Shaping a minibinder against a DinB family protein

A protein surface that mixes oily side chains with hydroxyl groups and charges sets a binder an awkward chemical problem. Covering the oily parts is usually rewarding, but any polar group buried along the way loses its water and may need a new partner. The target here, a DinB family protein from Bacillaceae, presents such a surface along its helices and adjoining loops.

The target sequence is: MNGTDTVVLNIKEIRRRSIKVWQAIPDDKLDWKPDKEAMTCVEMVRHVLESEYYYHLAIKNLGSLKEFDSPFEKIPLQSIKDELEFAASYHQQFLDMITTFSEEDLTNIQ

The starting design, a 68-residue minibinder, is: MSFLELLFKTVKSKRDVDYAAPQFASMFFQAENEEERDKILRKLKELDKKYNSSEAKFVIGILEEYLQ

This is the structural model for those sequences.
Amino acid sequence: MNGTDTVVLNIKEIRRRSIKVWQAIPDDKLDWKPDKEAMTCVEMVRHVLESEYYYHLAIKNLGSLKEFDSPFEKIPLQSIKDELEFAASYHQQFLDMITTFSEEDLTNIQ
Amino acid sequence: MSFLELLFKTVKSKRDVDYAAPQFASMFFQAENEEERDKILRKLKELDKKYNSSEAKFVIGILEEYLQ
């Protein structure tokens, strides 16, 4: 098992656990929010999925992005199932990108 | 190395913090123990102090309410 395999395994496990939690949210709670200024559950799920893609690009760029044109913001807000399906290819692209680094390169990102 | 550690190394700007905050929240609620939860919360507060991130402030509020 290579060093980048460990990071990839961790990212996969985090996503697997997240999916279990998100799919357990009752349908009548998806649009719930504690106040008018807060995110709904579905909006928070999208935000987590979108942030992974942000970090895909930032890590590939070896630094912060000056601009971020998110594909997640270009579609209407969907069900959790549909948000996960939309994100699935981006998740795989992130995993694939991580494997292009050596363990030493990942450890030394500054 | 874990994904959490990778994120700790790569956050270098306000925008980075804005996008890291949701990931930190997700990992906080999946954390195996209080020590890891405390580490995530401390790091978020450190990053907010340094970069003044509205997303970090929002997430910190959620996490602190959970810990009450």
């Amino acid at each position: 098992m290579n060093g980048t395999d460990t990071v990839v395994l961790n990212i996969k496990e985090i996503r697997r656990r997240s999916i279990k939690v998100w799919q357990a949210i009752p349908d009548d709670k998806l649009d719930w929010k504690p106040d008018k200024e807060a995110m709904t559950c579905v909006e928070m799920v999208r935000h987590v999925l979108e942030s992974e893609y942000y970090y895909h690009l930032a890590i590939k760029n070896l630094g912060s992005l000056k601009e971020f044109d998110s594909p997640f913001e270009k579609i209407p807000l969907q069900s959790i199932k549909d948000e996960l399906e939309f994100a699935a290819s981006y998740h795989q692209q992130f995993l694939d990108m991580i494997t292009t680094f050596s363990e030493e390169d990942l450890t030394n990102i500054q | 190395m874990s994904f959490l550690e990778l994120l700790f190394k790569t956050v270098k700007s306000k925008r980075d913090v804005d996008y890291a905050a949701p990931q930190f929240a997700s990992m906080f609620f999946q954390a195996e123990n209080e020590e890891e939860r405390d580490k995530i919360l401390r790091k978020l507060k450190e990053l907010d102090k340094k970069y003044n991130s509205s997303e970090a402030k929002f997430v910190i509020g959620i996490l602190e309410e959970y810990l009450q």

All structures and binding outcomes here are computational estimates, and none has been measured. Each mutant is made from the current lead, the best design so far, and compared with it.

Assuming the binder acquires Ser26Glu, in its second helix, the complex is predicted to be more stable. Serine hydrogen bonds to target Ser18 and touches Val48. Glutamate keeps both partners, reaches target Ile14 and forms a salt bridge with target Arg15. That charge pairing plausibly explains the gain, and the mutant becomes the current lead.

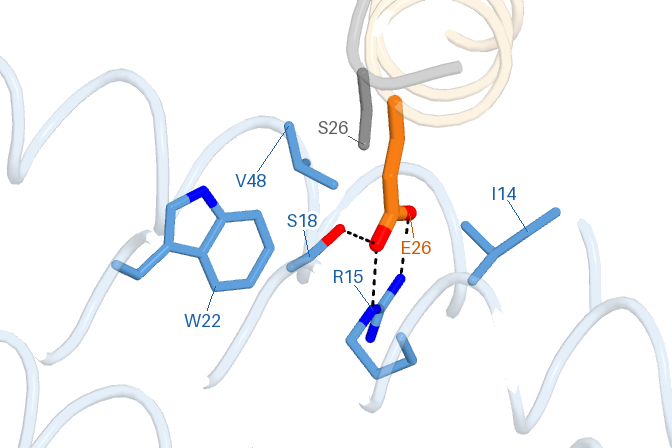
Ser26Glu, with the old side chain in gray, the new one in orange, and target residues including Ile14, Arg15, Ser18 and Val48 in blue. Dashes in these pictures mark polar contacts in a single prediction; only those that persist from model to model count as bonds in the text.

The computed effect of Gln23Met, one turn earlier, is about neutral. Glutamine hydrogen bonds to target Ser51 and the Val48 backbone. Methionine gives up those bonds and lies against target Ser51, Glu52 and Tyr55, so extra packing may offset the loss. Gln23 stays.

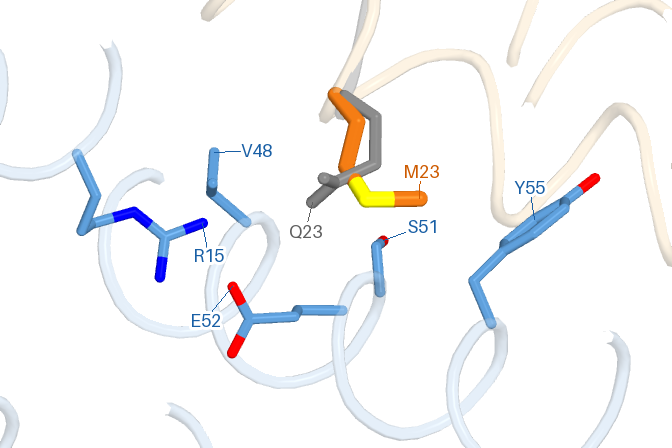
Gln23Met beside target Val48, Ser51, Glu52 and Tyr55.

Relative to the current lead, Lys9Phe in the first helix strengthens the modelled association. Lysine hydrogen bonds to the backbone of target Thr107, whereas phenylalanine rests on Ile109 and Gln110. Binder Leu6 also gains contact with target Ile109, suggesting that a small hydrophobic cluster is worth more than the lost bond. The change is kept.

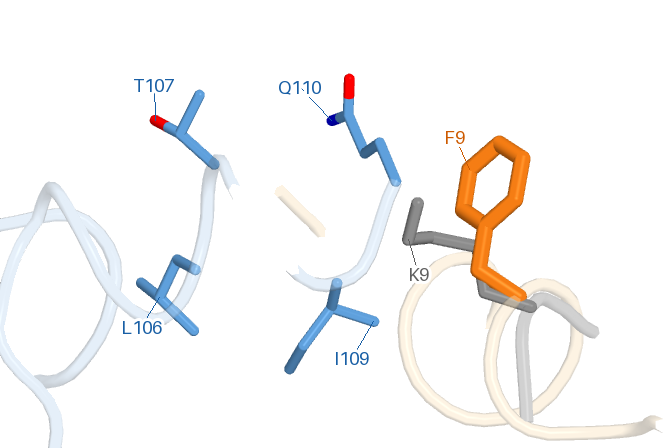
Lys9Phe with target Leu106, Thr107, Ile109 and Gln110.

Gln30Phe, in the second helix, is expected to make the design less potent at binding. The ring retains glutamine's contacts with target Ile14 and Arg17 and adds Ser18 and Val21. However, a backbone hydrogen bond to target Arg17 disappears, as does the salt bridge from binder Glu32 to that arginine. These polar losses seem to outweigh the added surface, and Gln30 remains.

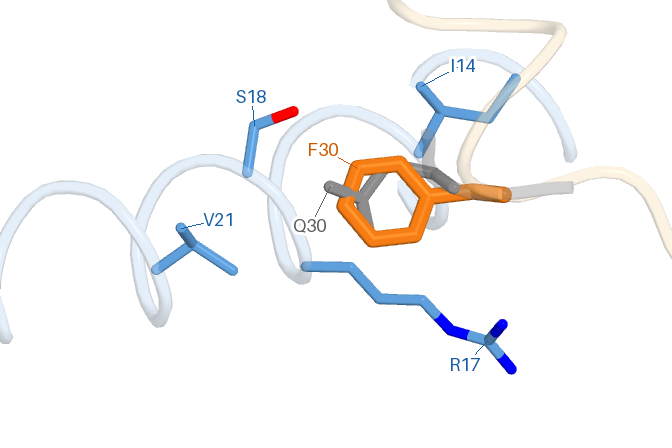
Gln30Phe near target Ile14, Arg17, Ser18 and Val21.

Versus the current lead, the Glu55Met mutant is predicted to be the weaker binder. This fourth-helix glutamate only grazes target His47, while methionine settles against both His47 and Met39. Meanwhile binder Gln23 loses its hydrogen bond to target Ser51, which may contribute, though the contacts offer no firm explanation. The change is dropped.

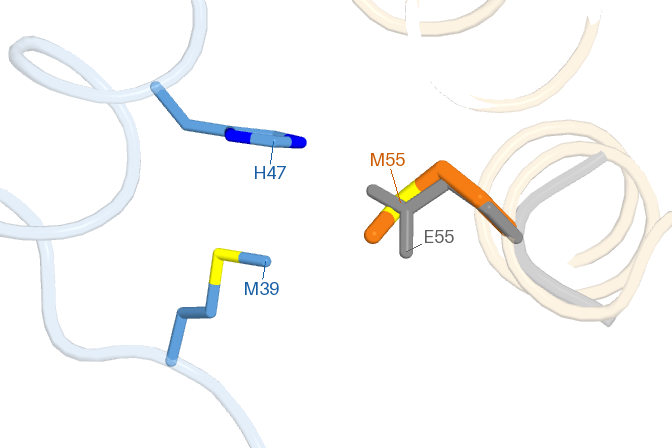
Glu55Met next to target Met39 and His47.

If the second helix takes on both Tyr19Phe and Pro22Leu, the modelled complex becomes less stable. Phenylalanine keeps most of tyrosine's neighbors but exchanges target Tyr55 for His47. Leucine leaves target Val48 and Ser51, where proline sits, for Met39 and Met44. Either change could be responsible, and neither is carried forward.

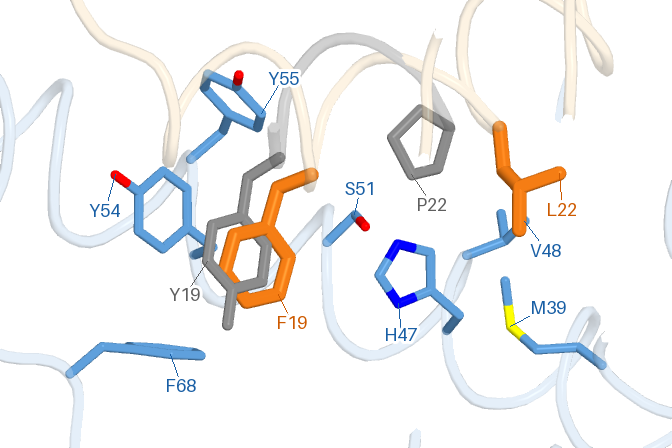
Tyr19Phe and Pro22Leu among target Met39, His47, Val48, Ser51, Tyr54, Tyr55 and Phe68.

The predicted effect of Phe3Tyr together with Val11Thr is favorable. In the first helix, tyrosine covers the same target residues as phenylalanine: Val7, Ile11 and Phe94. In the following loop, threonine turns valine's faint contact with target Tyr55 into a hydrogen bond. Adding a hydroxyl with little change in size is an appealing explanation, but the two changes are not tested separately. Both join the current lead.

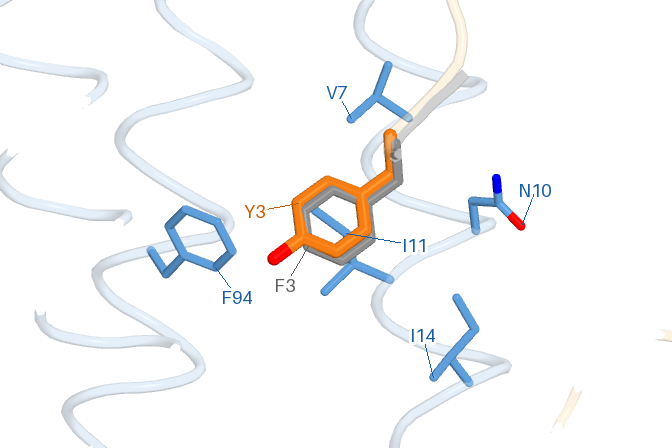
Phe3Tyr with target Val7, Asn10, Ile11, Ile14 and Phe94.

Compared with the current lead, Leu6Tyr in the first helix greatly weakens the computed association. Leucine touches target Ile59 and Ile109. Tyrosine keeps the former but trades the latter for target Val7, Ile98 and Leu106, while binder Met1 and Phe9 lose hold of target Gln110. The larger, more polar side chain probably fits this oily patch poorly. Leu6 is retained.

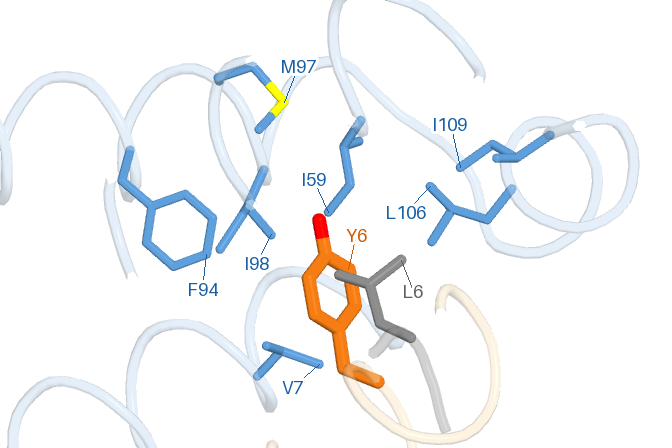
Leu6Tyr amid target Val7, Ile59, Ile98, Leu106 and Ile109.

Glu32Trp, in the loop after the second helix, is predicted to leave the design far less potent at binding. Glutamate forms a salt bridge with target Arg17, which tryptophan merely brushes. A charge pair is apparently exchanged for a large ring with little to rest on, so Glu32 stays.

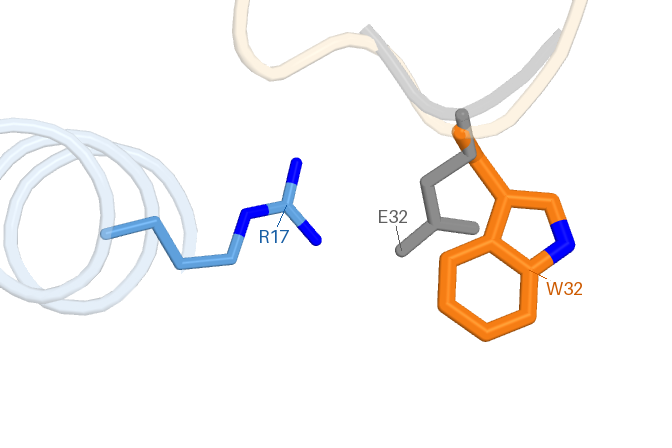
Glu32Trp beside target Arg17.

Against the current lead, the mutant combining Asp16Asn and Glu26Ile is expected to be much the weaker binder. In the second helix, Asp16 hydrogen bonds to target Tyr54 and Ser64, and Glu26 pairs with target Arg15. The mutant removes both negative charges and cannot be placed reliably on the target, so its contacts are unknown and the blame cannot be divided. Both changes are discarded.

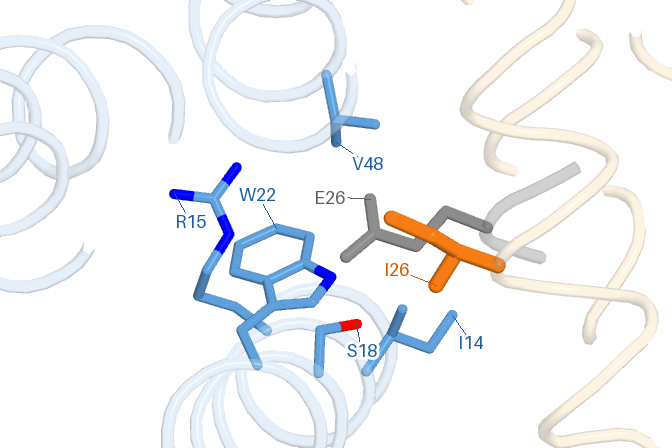
Glu26Ile with target Ile14, Arg15, Ser18, Trp22 and Val48.

Assuming the binder acquires Ser2Ala and Pro22Phe, the complex is predicted to be less stable. Near the N-terminus, alanine meets target Thr6 and Val7, where serine makes only glancing contact. Phenylalanine keeps proline's contacts with target His47 and Val48, adds Met39 and Met44, and loses Ser51. As with the earlier leucine, bulk at position 22 may be unwelcome, although each comes with a second change. The current lead stands.

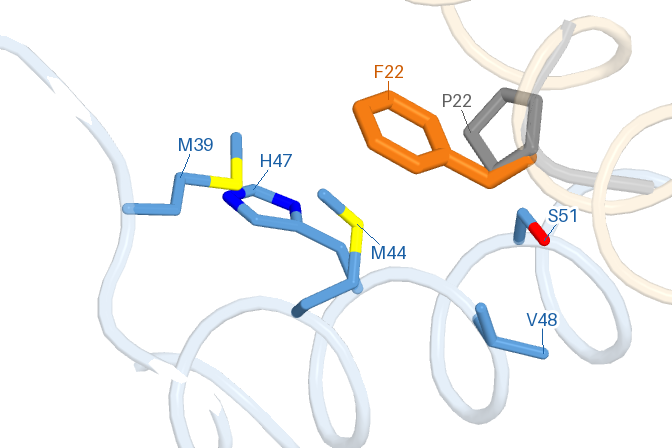
Pro22Phe among target Met39, Met44, His47, Val48 and Ser51.

The computed effect of Asp16Tyr on binding is severely detrimental. No trustworthy bound arrangement emerges, so there are no new contacts to inspect. A bulky ring presumably cannot reproduce the short carboxylate's hydrogen bonds to target Tyr54 and Ser64. Asp16 is kept.

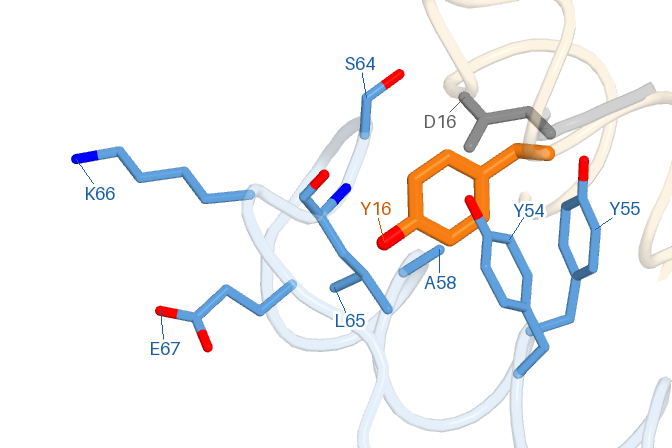
Asp16Tyr, laid onto the earlier design's pose, near target Tyr54, Tyr55, Ala58 and Ser64.

Relative to the current lead, Gln23Arg leaves the predicted association essentially unaltered. Arginine preserves glutamine's hydrogen bonds to target Ser51 and the Val48 backbone, along with its contact with Glu52. It also brings a positive charge close to target Arg15, perhaps cancelling small packing gains elsewhere. The change is not adopted.

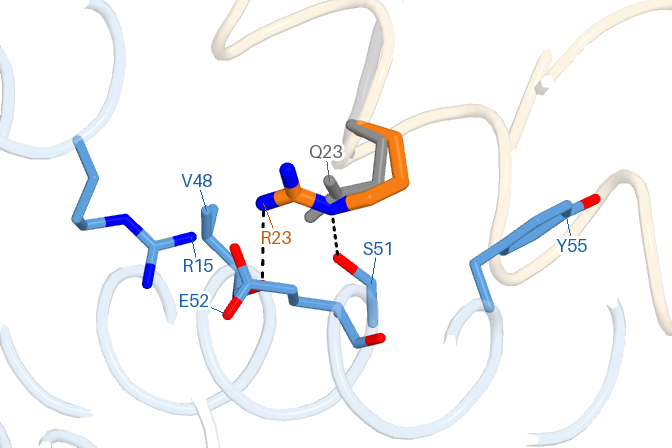
Gln23Arg with target Arg15, Val48, Ser51 and Glu52.

Tyr3Leu paired with Leu6Tyr is expected to render the design less potent at binding. Position 3 keeps target Ile11 but shifts from Val7 and Phe94 to Asn10 and Ile14, and position 6 again loses target Ile109. The setback is smaller than with Leu6Tyr alone, possibly because a smaller neighbor leaves the new ring more room. Neither change is kept.

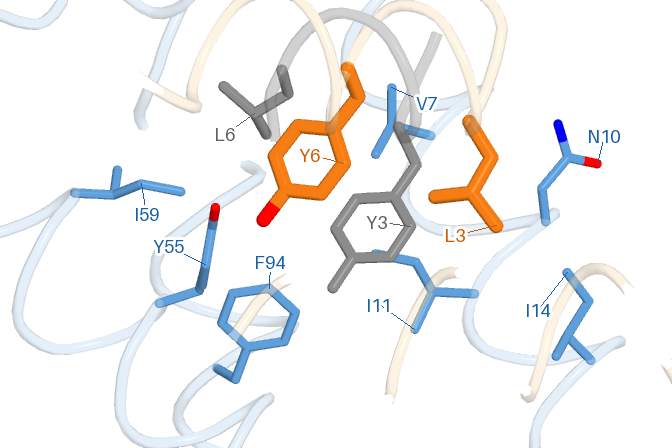
Tyr3Leu and Leu6Tyr alongside target Val7, Asn10, Ile11, Ile14, Ile59 and Phe94.

Versus the current lead, the Leu7Ile mutant is predicted to be the stronger binder. Both isomers lean from the first helix onto target Tyr55, so the contacts do not explain the gain. Branching closer to the backbone may simply fit the ring better. This mutant becomes the current lead.

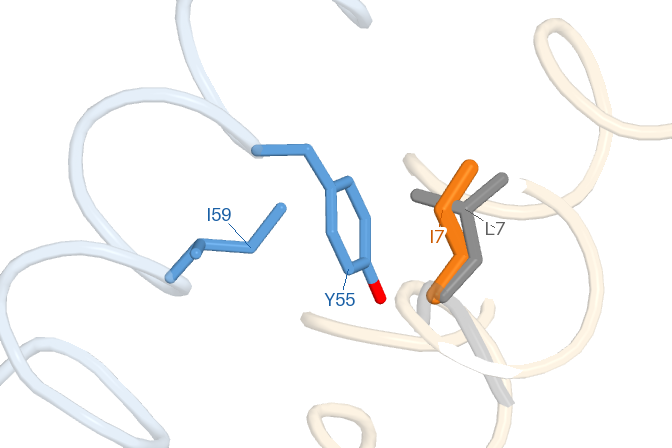
Leu7Ile next to target Tyr55 and Ile59.

If the binder takes on Asp16Leu, the modelled complex is far less stable. Leucine touches target Tyr55 but cannot make aspartate's hydrogen bonds to Tyr54 and Ser64. Because the two side chains have similar shapes, the result suggests that polar chemistry matters here beyond filling space. Aspartate stays.

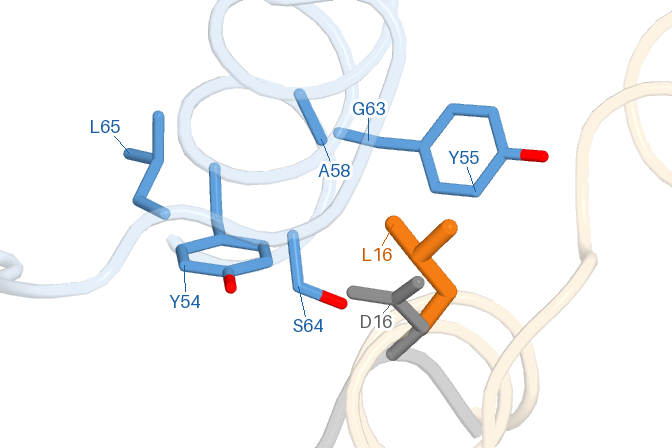
Asp16Leu near target Tyr54, Tyr55, Ala58 and Ser64.

The predicted effect of Lys12Arg, in the loop between the first two helices, is roughly neutral. Lysine skims target Gly63, Ser64 and Ile109, while arginine hydrogen bonds to the backbone of target Leu62. Such a bond at the rim may gain little over bonding to water, and Lys12 remains.

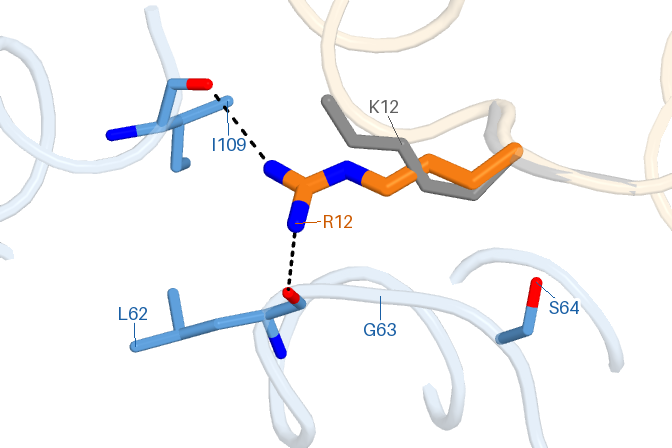
Lys12Arg with target Leu62, Gly63, Ser64 and Ile109.

The best design overall carries Phe3Tyr, Leu7Ile, Lys9Phe, Val11Thr and Ser26Glu. It is predicted to bind far better than the starting design, with a confidently modelled interface.

Its sequence is: MSYLELIFFTTKSKRDVDYAAPQFAEMFFQAENEEERDKILRKLKELDKKYNSSEAKFVIGILEEYLQ

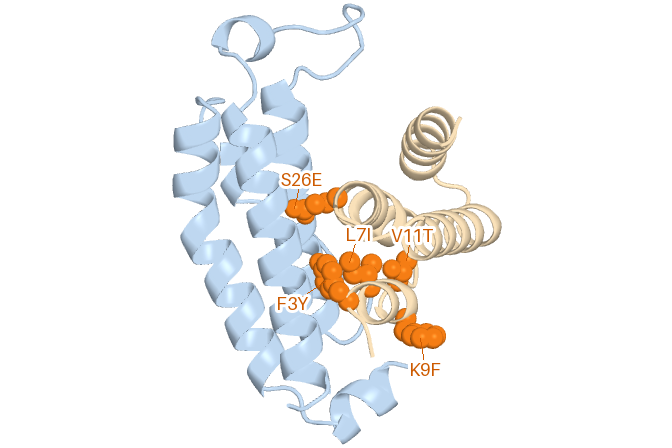
The whole final complex, with the target in pale blue, the binder in pale orange and the side chains that differ from the start as orange spheres.

For this target, the predictions favor a first helix with a largely hydrophobic face: aromatic rings at binder positions 3 and 9, leucine at 6 and isoleucine at 7. In the adjoining loop, a small hydroxyl-bearing residue at 11 can bond to target Tyr55, although its benefit is seen only together with binder Tyr3.

Further along, they favor acidic side chains with specific partners: binder Asp16 for target Tyr54 and Ser64, Glu26 for target Arg15, and Glu32 for target Arg17. Binder Tyr19, the compact Pro22 and the polar Gln30 are worth keeping, while positions 12 and 23 tolerate the alternatives tried. The predictions discourage tyrosine at 6, methionine at 55 and swapping a well-partnered acid for a hydrophobic side chain. Simply touching more of this target is an unreliable route to better predicted binding.